Editing a minibinder against a cupin type-1 domain-containing protein

The target was a cupin type-1 domain-containing protein from Bacteroidota.

Target sequence: MEIQTYYFDDDGIIPNNLLPVILYQKVIDLKDASDWLERTFKNNNWLNNWRDIVLPYDHFHSNTHEVLGLGRGSVSLKIGGTHGKIFDLTNGDVIIIPAGVGHHALSAQNNYQFVGGYPNGDAWDLKTGLEKDERPQILKILKNVAVPETDPLFGRNGFLLEKWH

Starting binder sequence: MTEAQFKLKRAMELLDYAIYLAEEIYELMKAGGESHKEEIKELIEELKVILEAFERSFKKFIKVYEREVREAQ

Predicted starting complex, target first:
Amino acid sequence: MEIQTYYFDDDGIIPNNLLPVILYQKVIDLKDASDWLERTFKNNNWLNNWRDIVLPYDHFHSNTHEVLGLGRGSVSLKIGGTHGKIFDLTNGDVIIIPAGVGHHALSAQNNYQFVGGYPNGDAWDLKTGLEKDERPQILKILKNVAVPETDPLFGRNGFLLEKWH
Amino acid sequence: MTEAQFKLKRAMELLDYAIYLAEEIYELMKAGGESHKEEIKELIEELKVILEAFERSFKKFIKVYEREVREAQ
């Protein structure tokens, strides 16, 4: 398993976050890791889980952080907006996306499955950044999003707590 | 929010995107559909995928909502 961090600056449309995106590569070697990922996220208080595709356009959640674990298949996920970075993910990869950070599945196919989760099972909003009147409120909401108490994979001793303090 | 409310919210996000795709297809058809034939075909294929995802999410919502109604009685 390899762990990497990536930072994305506010681009005027997608706010992104000063907190880094965290990528855990090859967390588990299973063709279908969805059950394992969902149980692991739940046990670490990343709740309100779902299994399906990610929306194939640039979007973000201004009011909560998100974890995505790829349960099966492979997909390219663009992070950070138009000029962001493309991550080629395979089953067993996990990515933690801070509130405000853009994400975009580059494939509109039904041949992959993410497992999603949110700290404390918080409700999420859905923003594109294209409605410029919303930007002041988006930035205000972002400032108030709490840092989680647990890493979705490692709980209280996880790499997230080291990087997001 | 309840679990049913979260499942419905996911379905609504997919439905909103499906409507957006349908509107794009319609506008391209009005602008001369023959000259936009390949773009329309690609949007139709994307719309099919999104409608399938919507159906999965909506069925999940129904199942959870019906369980919650039974448990509240």

Nothing was measured in a lab; every structure and outcome was a computed prediction.

The first mutant was R10K+I50Y. On the binder's first helix, Arg10 lay against target Trp50 and hydrogen-bonded to the backbone of target Ile53. On its second helix, Ile50 rested on target Pro56. The predicted outcome was a large loss of binding. The mutant could not be placed reliably on the target, so no contacts explained the loss, and the starting design remained the baseline.

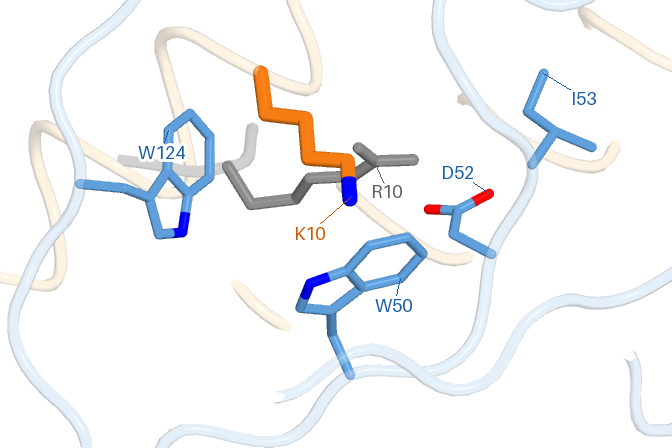
R10K is shown near target Trp50, Asp52, Ile53 and Trp124, with the old side chain gray, the new one orange and target residues blue. Each close-up shows one of several predicted models, with close polar atoms joined by dashes; the text counts only contacts that most of the models share.

R10P+A53L changed the same arginine along with binder Ala53, a second-helix residue touching target Ile53. By the model's reckoning, this was a far weaker binder than the baseline. Again no dependable bound arrangement emerged. Proline may have disturbed the helix, or leucine may have crowded a tight space.

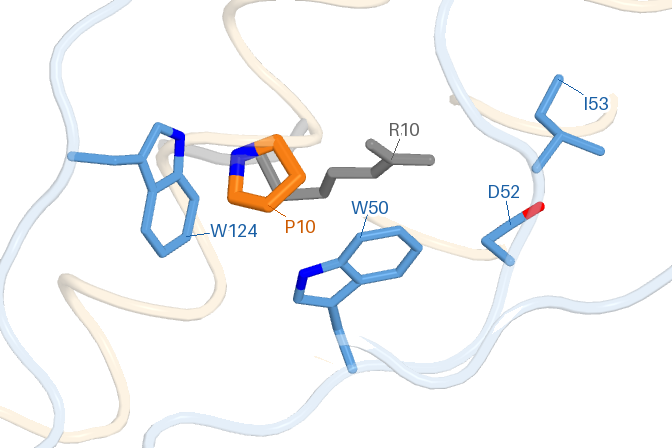
R10P is laid onto the earlier design's pose, beside target Trp50, Asp52, Ile53 and Trp124.

Y17S+R56A shortened a side chain on each helix. Binder Tyr17 leaned on target Pro56 and Tyr57, while binder Arg56 formed a salt bridge with target Asp52 and a hydrogen bond with target Asn110. With these edits, the binder was expected to bind worse. It adopted a different position, where Ser17 only grazed target Leu126, Thr128 and Glu131, and Ala56 had no lasting partner. Removing an aromatic surface and a charge pair together probably left too little to hold the original arrangement.

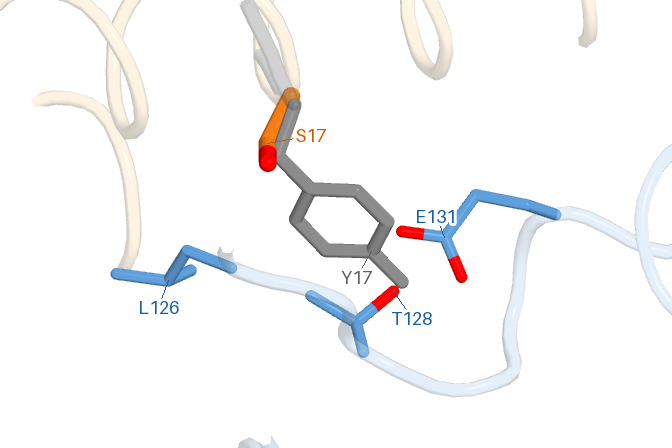
Y17S is shown with the old binder laid onto the new pose, near target Leu126, Thr128 and Glu131.

F6N+E13D altered the first helix. Binder Phe6 touched target Asn48, Ala123 and Trp124, and binder Glu13 hydrogen-bonded to that tryptophan and lay against target Leu126. The edits greatly tightened the modelled grip. Asn6 both touched and hydrogen-bonded to target Asn48, Asp13 kept the glutamate's contacts, and binder Arg10 now also reached target Trp124. A small amide may have suited the target's asparagine better than a phenyl ring, and the shorter acid may have bonded with less flexibility to give up, though neither edit was tested alone. This mutant became the baseline.

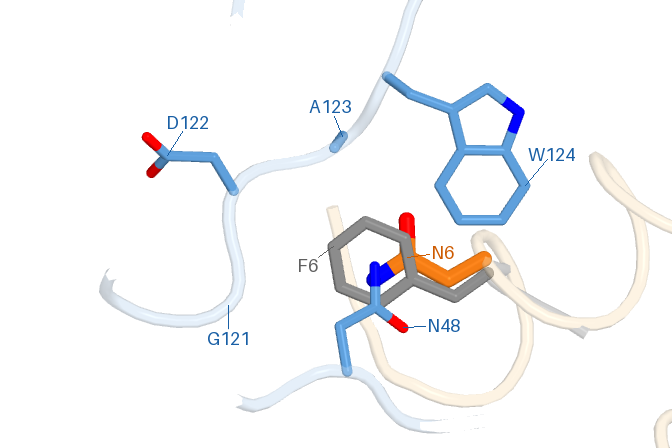
F6N is shown with target Asn48, Ala123 and Trp124 among its neighbours.

D13Y replaced the aspartate that bonded to target Trp124 and touched target Leu126. The predicted interface was much less stable. Tyr13 lay against both residues but made no hydrogen bond, and new contacts from binder Arg10 to target Asp52 and binder Leu14 to target Leu55 did not compensate. This suggested that a compact hydrogen-bond acceptor was worth more here than a broad ring.

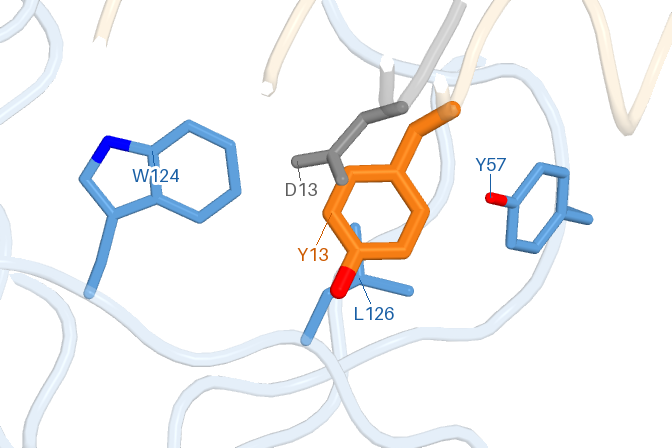
D13Y is shown beside target Tyr57, Trp124 and Leu126.

In R10M+I50Y, the outgoing arginine touched target Trp50 and Trp124 and bonded to the target's Ile53 backbone, and the isoleucine touched target Pro56. The computed affinity trailed the baseline's by a wide margin. Met10 kept only target Trp124, while Tyr50 spread over target Ile53, Pro56 and Ala108. The binder shifted, losing its hydrogen bonds to target Asn48 and Asn49. Both mutants containing Tyr50 also lacked Arg10, so excess bulk and the missing arginine remained equally possible causes.

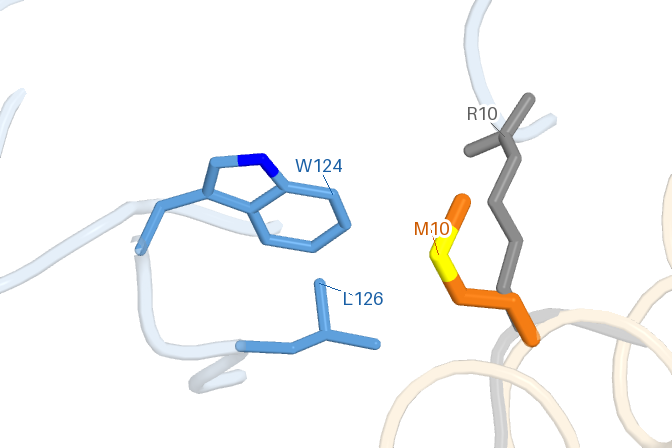
R10M is shown with the old binder laid onto the new pose, near target Trp124 and Leu126.

K7R+L43M changed binder Lys7, which hydrogen-bonded from the first helix to the backbone of target Asn49, and binder Leu43, which had no consistent target contact from the second. The result was a large predicted drop in binding. Arg7 kept the backbone bond and Met43 stayed unengaged. Elsewhere, binder Arg10 gained a salt bridge to target Asp52, but target Trp124 lost its packing with binder Lys9 and its bond to binder Asp13. The weakened hold on that tryptophan may have been the cost.

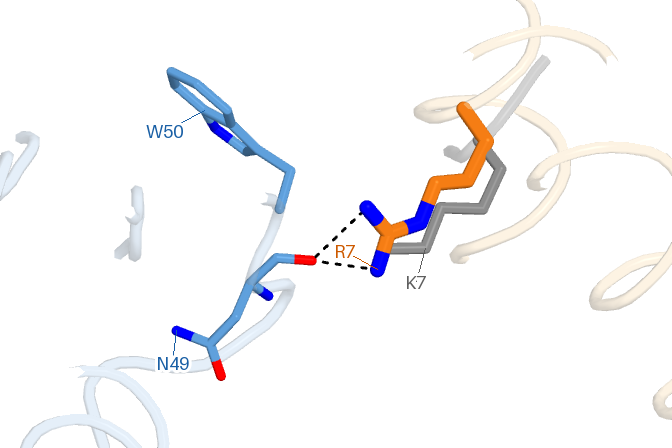
K7R is shown next to target Asn49 and Trp50.

K7Q+K9L replaced the same lysine and nearby binder Lys9, which rested on target Trp124. The model judged this a weaker binder than the baseline. Gln7 lost the backbone bond and merely brushed target Trp50, while Leu9 covered target Trp124, Asp125 and Leu126. Binder Asn6 gained bonds to target Trp124, but binder Arg10 came away from both tryptophans. The added contacts apparently did not repay those given up.

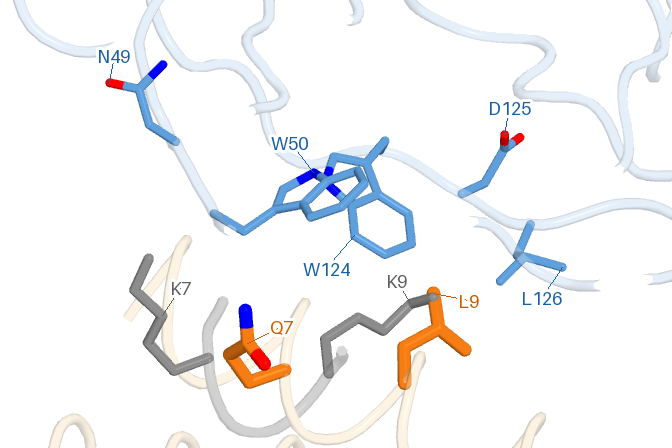
K7Q+K9L is shown among target Asn49, Trp50, Trp124, Asp125 and Leu126.

K7R was then made alone, again replacing the binder's partner for the target's Asn49 backbone. With this edit, the design was expected to bind far worse. Arg7 now bonded to the backbone of target Arg51 and paired with target Asp52, the binder shifted, and its Asp13 lost the bond to target Trp124. Arginine was therefore enough to do harm without L43M. Both Arg7 mutants lost that same bond, hinting that the larger side chain upset the seating of the first helix.

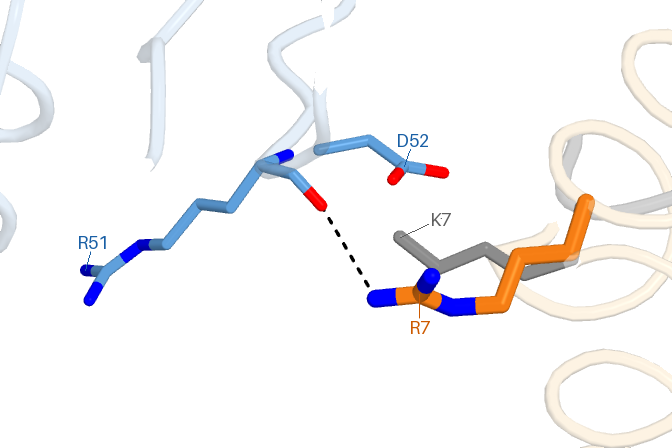
K7R is shown with the old binder laid onto the new pose, beside target Arg51 and Asp52.

I50L+R56K made two conservative swaps on the second helix, where Ile50 touched target Pro56 and Arg56 engaged target Asp52 and Asn110. The predicted grip was greatly loosened. Leu50 hardly reached the proline, and Lys56 bonded to target Gln109 instead of forming the salt bridge. The binder moved and lost its bonds to target Asn48 and Asn49. Lysine keeps the charge but lacks arginine's forked head, which may have been needed to serve two partners, although the leucine could also have contributed.

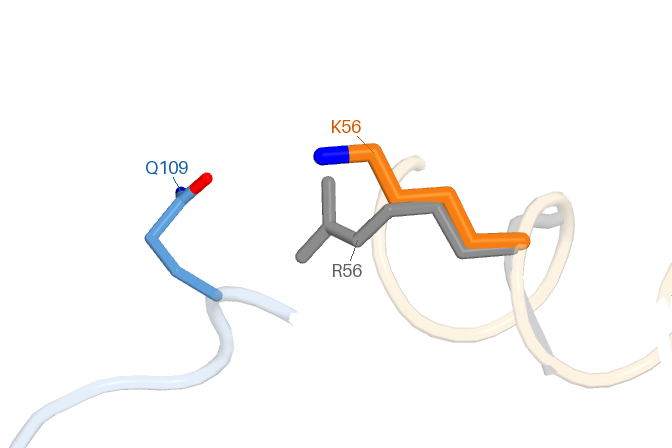
R56K is shown with the old binder laid onto the new pose, next to target Gln109.

E46W+A53D changed second-helix residues Glu46, which touched target Ala108, and Ala53, which touched target Ile53. The modelled interface was far less stable. Trp46 settled on target Pro56, Asp53 made only glancing contacts, and the displaced binder lost its bonds to target Asn48 and Asn49. A charge facing a nonpolar isoleucine was a likely liability, as was the tryptophan's bulk.

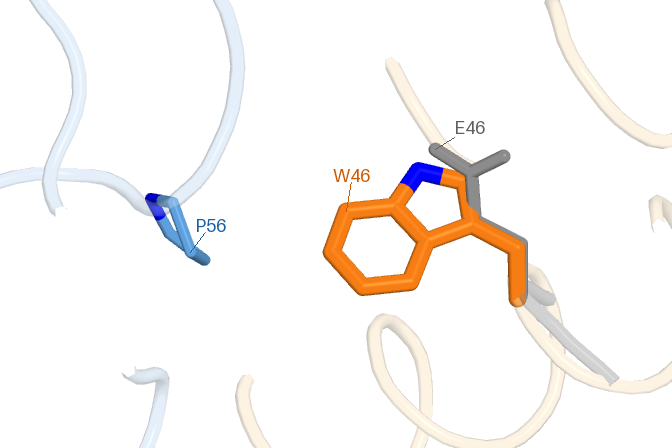
E46W is shown with the old binder laid onto the new pose, near target Pro56.

K9V+D13T edited two binder residues contacting target Trp124, the lysine by packing and the aspartate by a hydrogen bond. Predicted affinity fell far below the baseline's. No trustworthy placement was found, leaving no contacts to interpret. Valine and threonine both branch close to the backbone, which helices tolerate poorly, and losing the acid may have added to the damage.

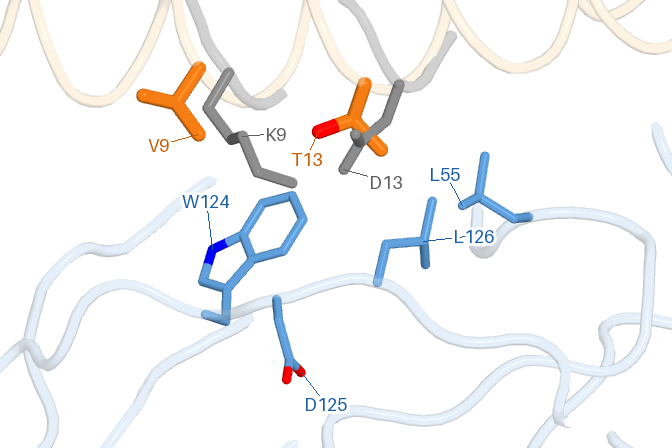
K9V+D13T is shown with target Leu55, Trp124, Asp125 and Leu126.

Y17W+V49L enlarged binder Tyr17, which lay on target Pro56 and Tyr57, and binder Val49, which met target Ala108 and Gln109 from the second helix. The computed outcome was a large loss of binding. Trp17 exchanged the proline for target Leu130, Leu49 scarcely met target Ala108, and binder Lys7 lost its backbone bond as the binder shifted. Either larger side chain could have pushed the helices out of position.

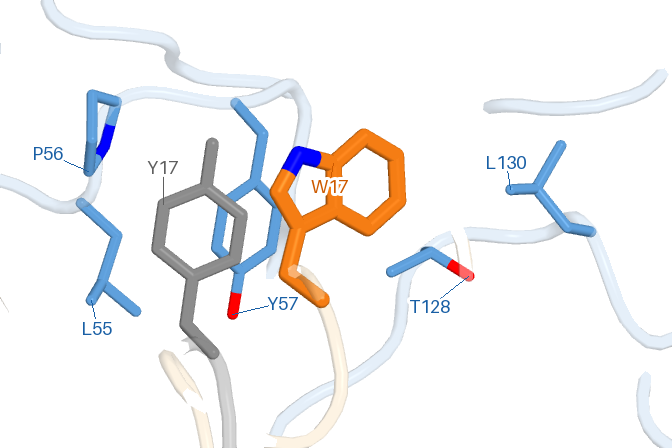
Y17W is shown near target Pro56, Tyr57 and Leu130.

E46L put a nonpolar side chain in place of the glutamate touching target Ala108. The model rated it a much weaker binder than the baseline and could not settle on a bound position. One modest contact did not explain so large an effect; perhaps the glutamate's charge or preference for water helped orient the binder.

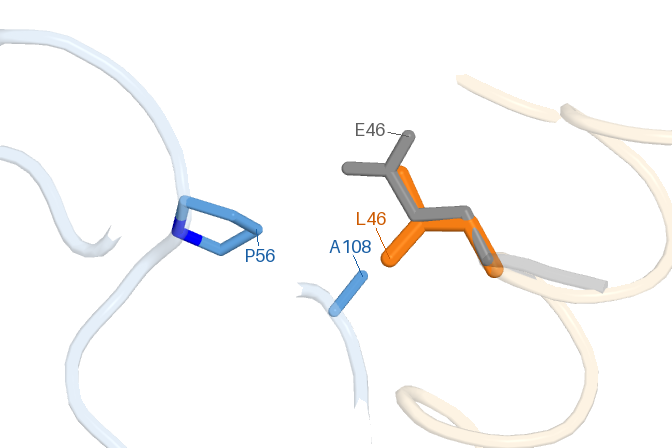
E46L is laid onto the earlier design's pose, beside target Pro56 and Ala108.

V49N+I50V changed adjacent binder residues, Val49 against target Ala108 and Gln109, and Ile50 against target Pro56. With these edits, the design was predicted to bind better. Asn49 kept both partners, while Val50 only skimmed target Pro56 and Ala108. Binder Leu14 gained contact with target Leu55, and binder Glu46 left target Ala108. Binder Glu52 and Arg56 lost their hydrogen bonds to target Asn110, though the arginine now rested against it. These mixed changes offered no clear explanation, but an amide may have suited this fairly polar loop, or the smaller valine may have eased the fit. Both edits joined the baseline.

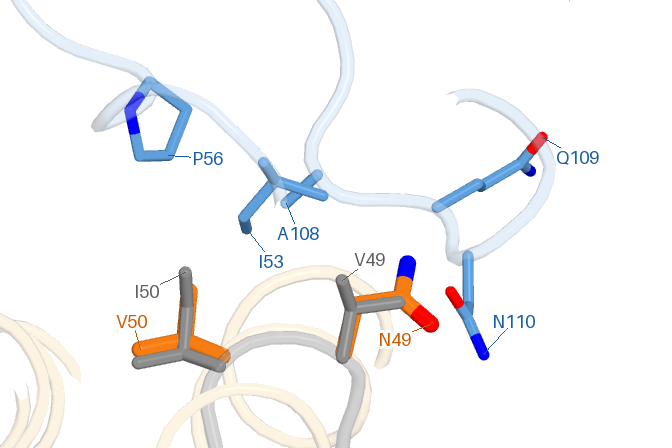
V49N+I50V is shown among target Ile53, Pro56, Ala108, Gln109 and Asn110.

L14Y replaced the first-helix leucine that touched target Leu55. The edit tightened the predicted grip. Tyr14 lay across target Asp52, Ile53 and Leu55 and hydrogen-bonded to the Ile53 backbone, while binder Arg10 gave up its own bond there. Tyrosine probably helped by offering both a wider packing surface and a hydroxyl for the target's backbone. The edit was kept.

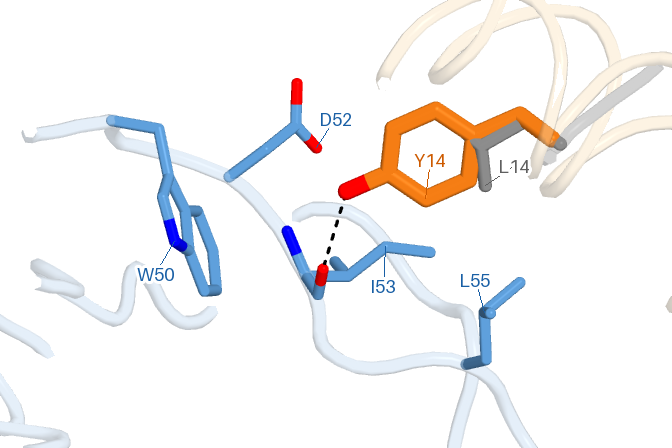
L14Y is shown beside target Trp50, Asp52, Ile53 and Leu55.

The best design was F6N+E13D+L14Y+V49N+I50V, which had a confidently modelled interface and was predicted to bind far better than the start.

Final sequence: MTEAQNKLKRAMDYLDYAIYLAEEIYELMKAGGESHKEEIKELIEELKNVLEAFERSFKKFIKVYEREVREAQ

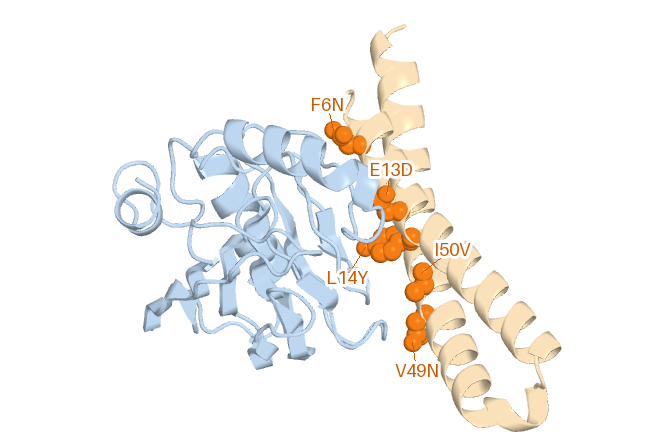
The whole final complex is shown with the target pale blue, the binder pale orange and side chains that differ from the start as orange spheres.

Against this target, the predictions favored a first helix that combined well-placed hydrogen bonds with packing. That meant Asn6 for target Asn48, Lys7 for the backbone of target Asn49, and Lys9, Arg10 and Asp13 around target Trp124, with Arg10 also reaching target Trp50 and Tyr118 in the final design. Tyrosines at binder positions 14 and 17 covered the target's stretch from Asp52 to Tyr57. On the second helix, they favored Glu46, finally beside target Pro56, Asn49 at target Ala108 and Gln109, small nonpolar side chains at 50 and 53, and Arg56 paired with target Asp52.

The clearest things to avoid, each predicted to be costly on its own, were arginine at binder position 7, tyrosine at 13 and leucine at 46. Paired edits argued less directly against replacing Lys9, Arg10, Tyr17 or Arg56, or adding bulk to the second helix's contact face. Throughout, new contacts brought no predicted benefit when the binder shifted or gave up its bonds to target Asn49 or Trp124.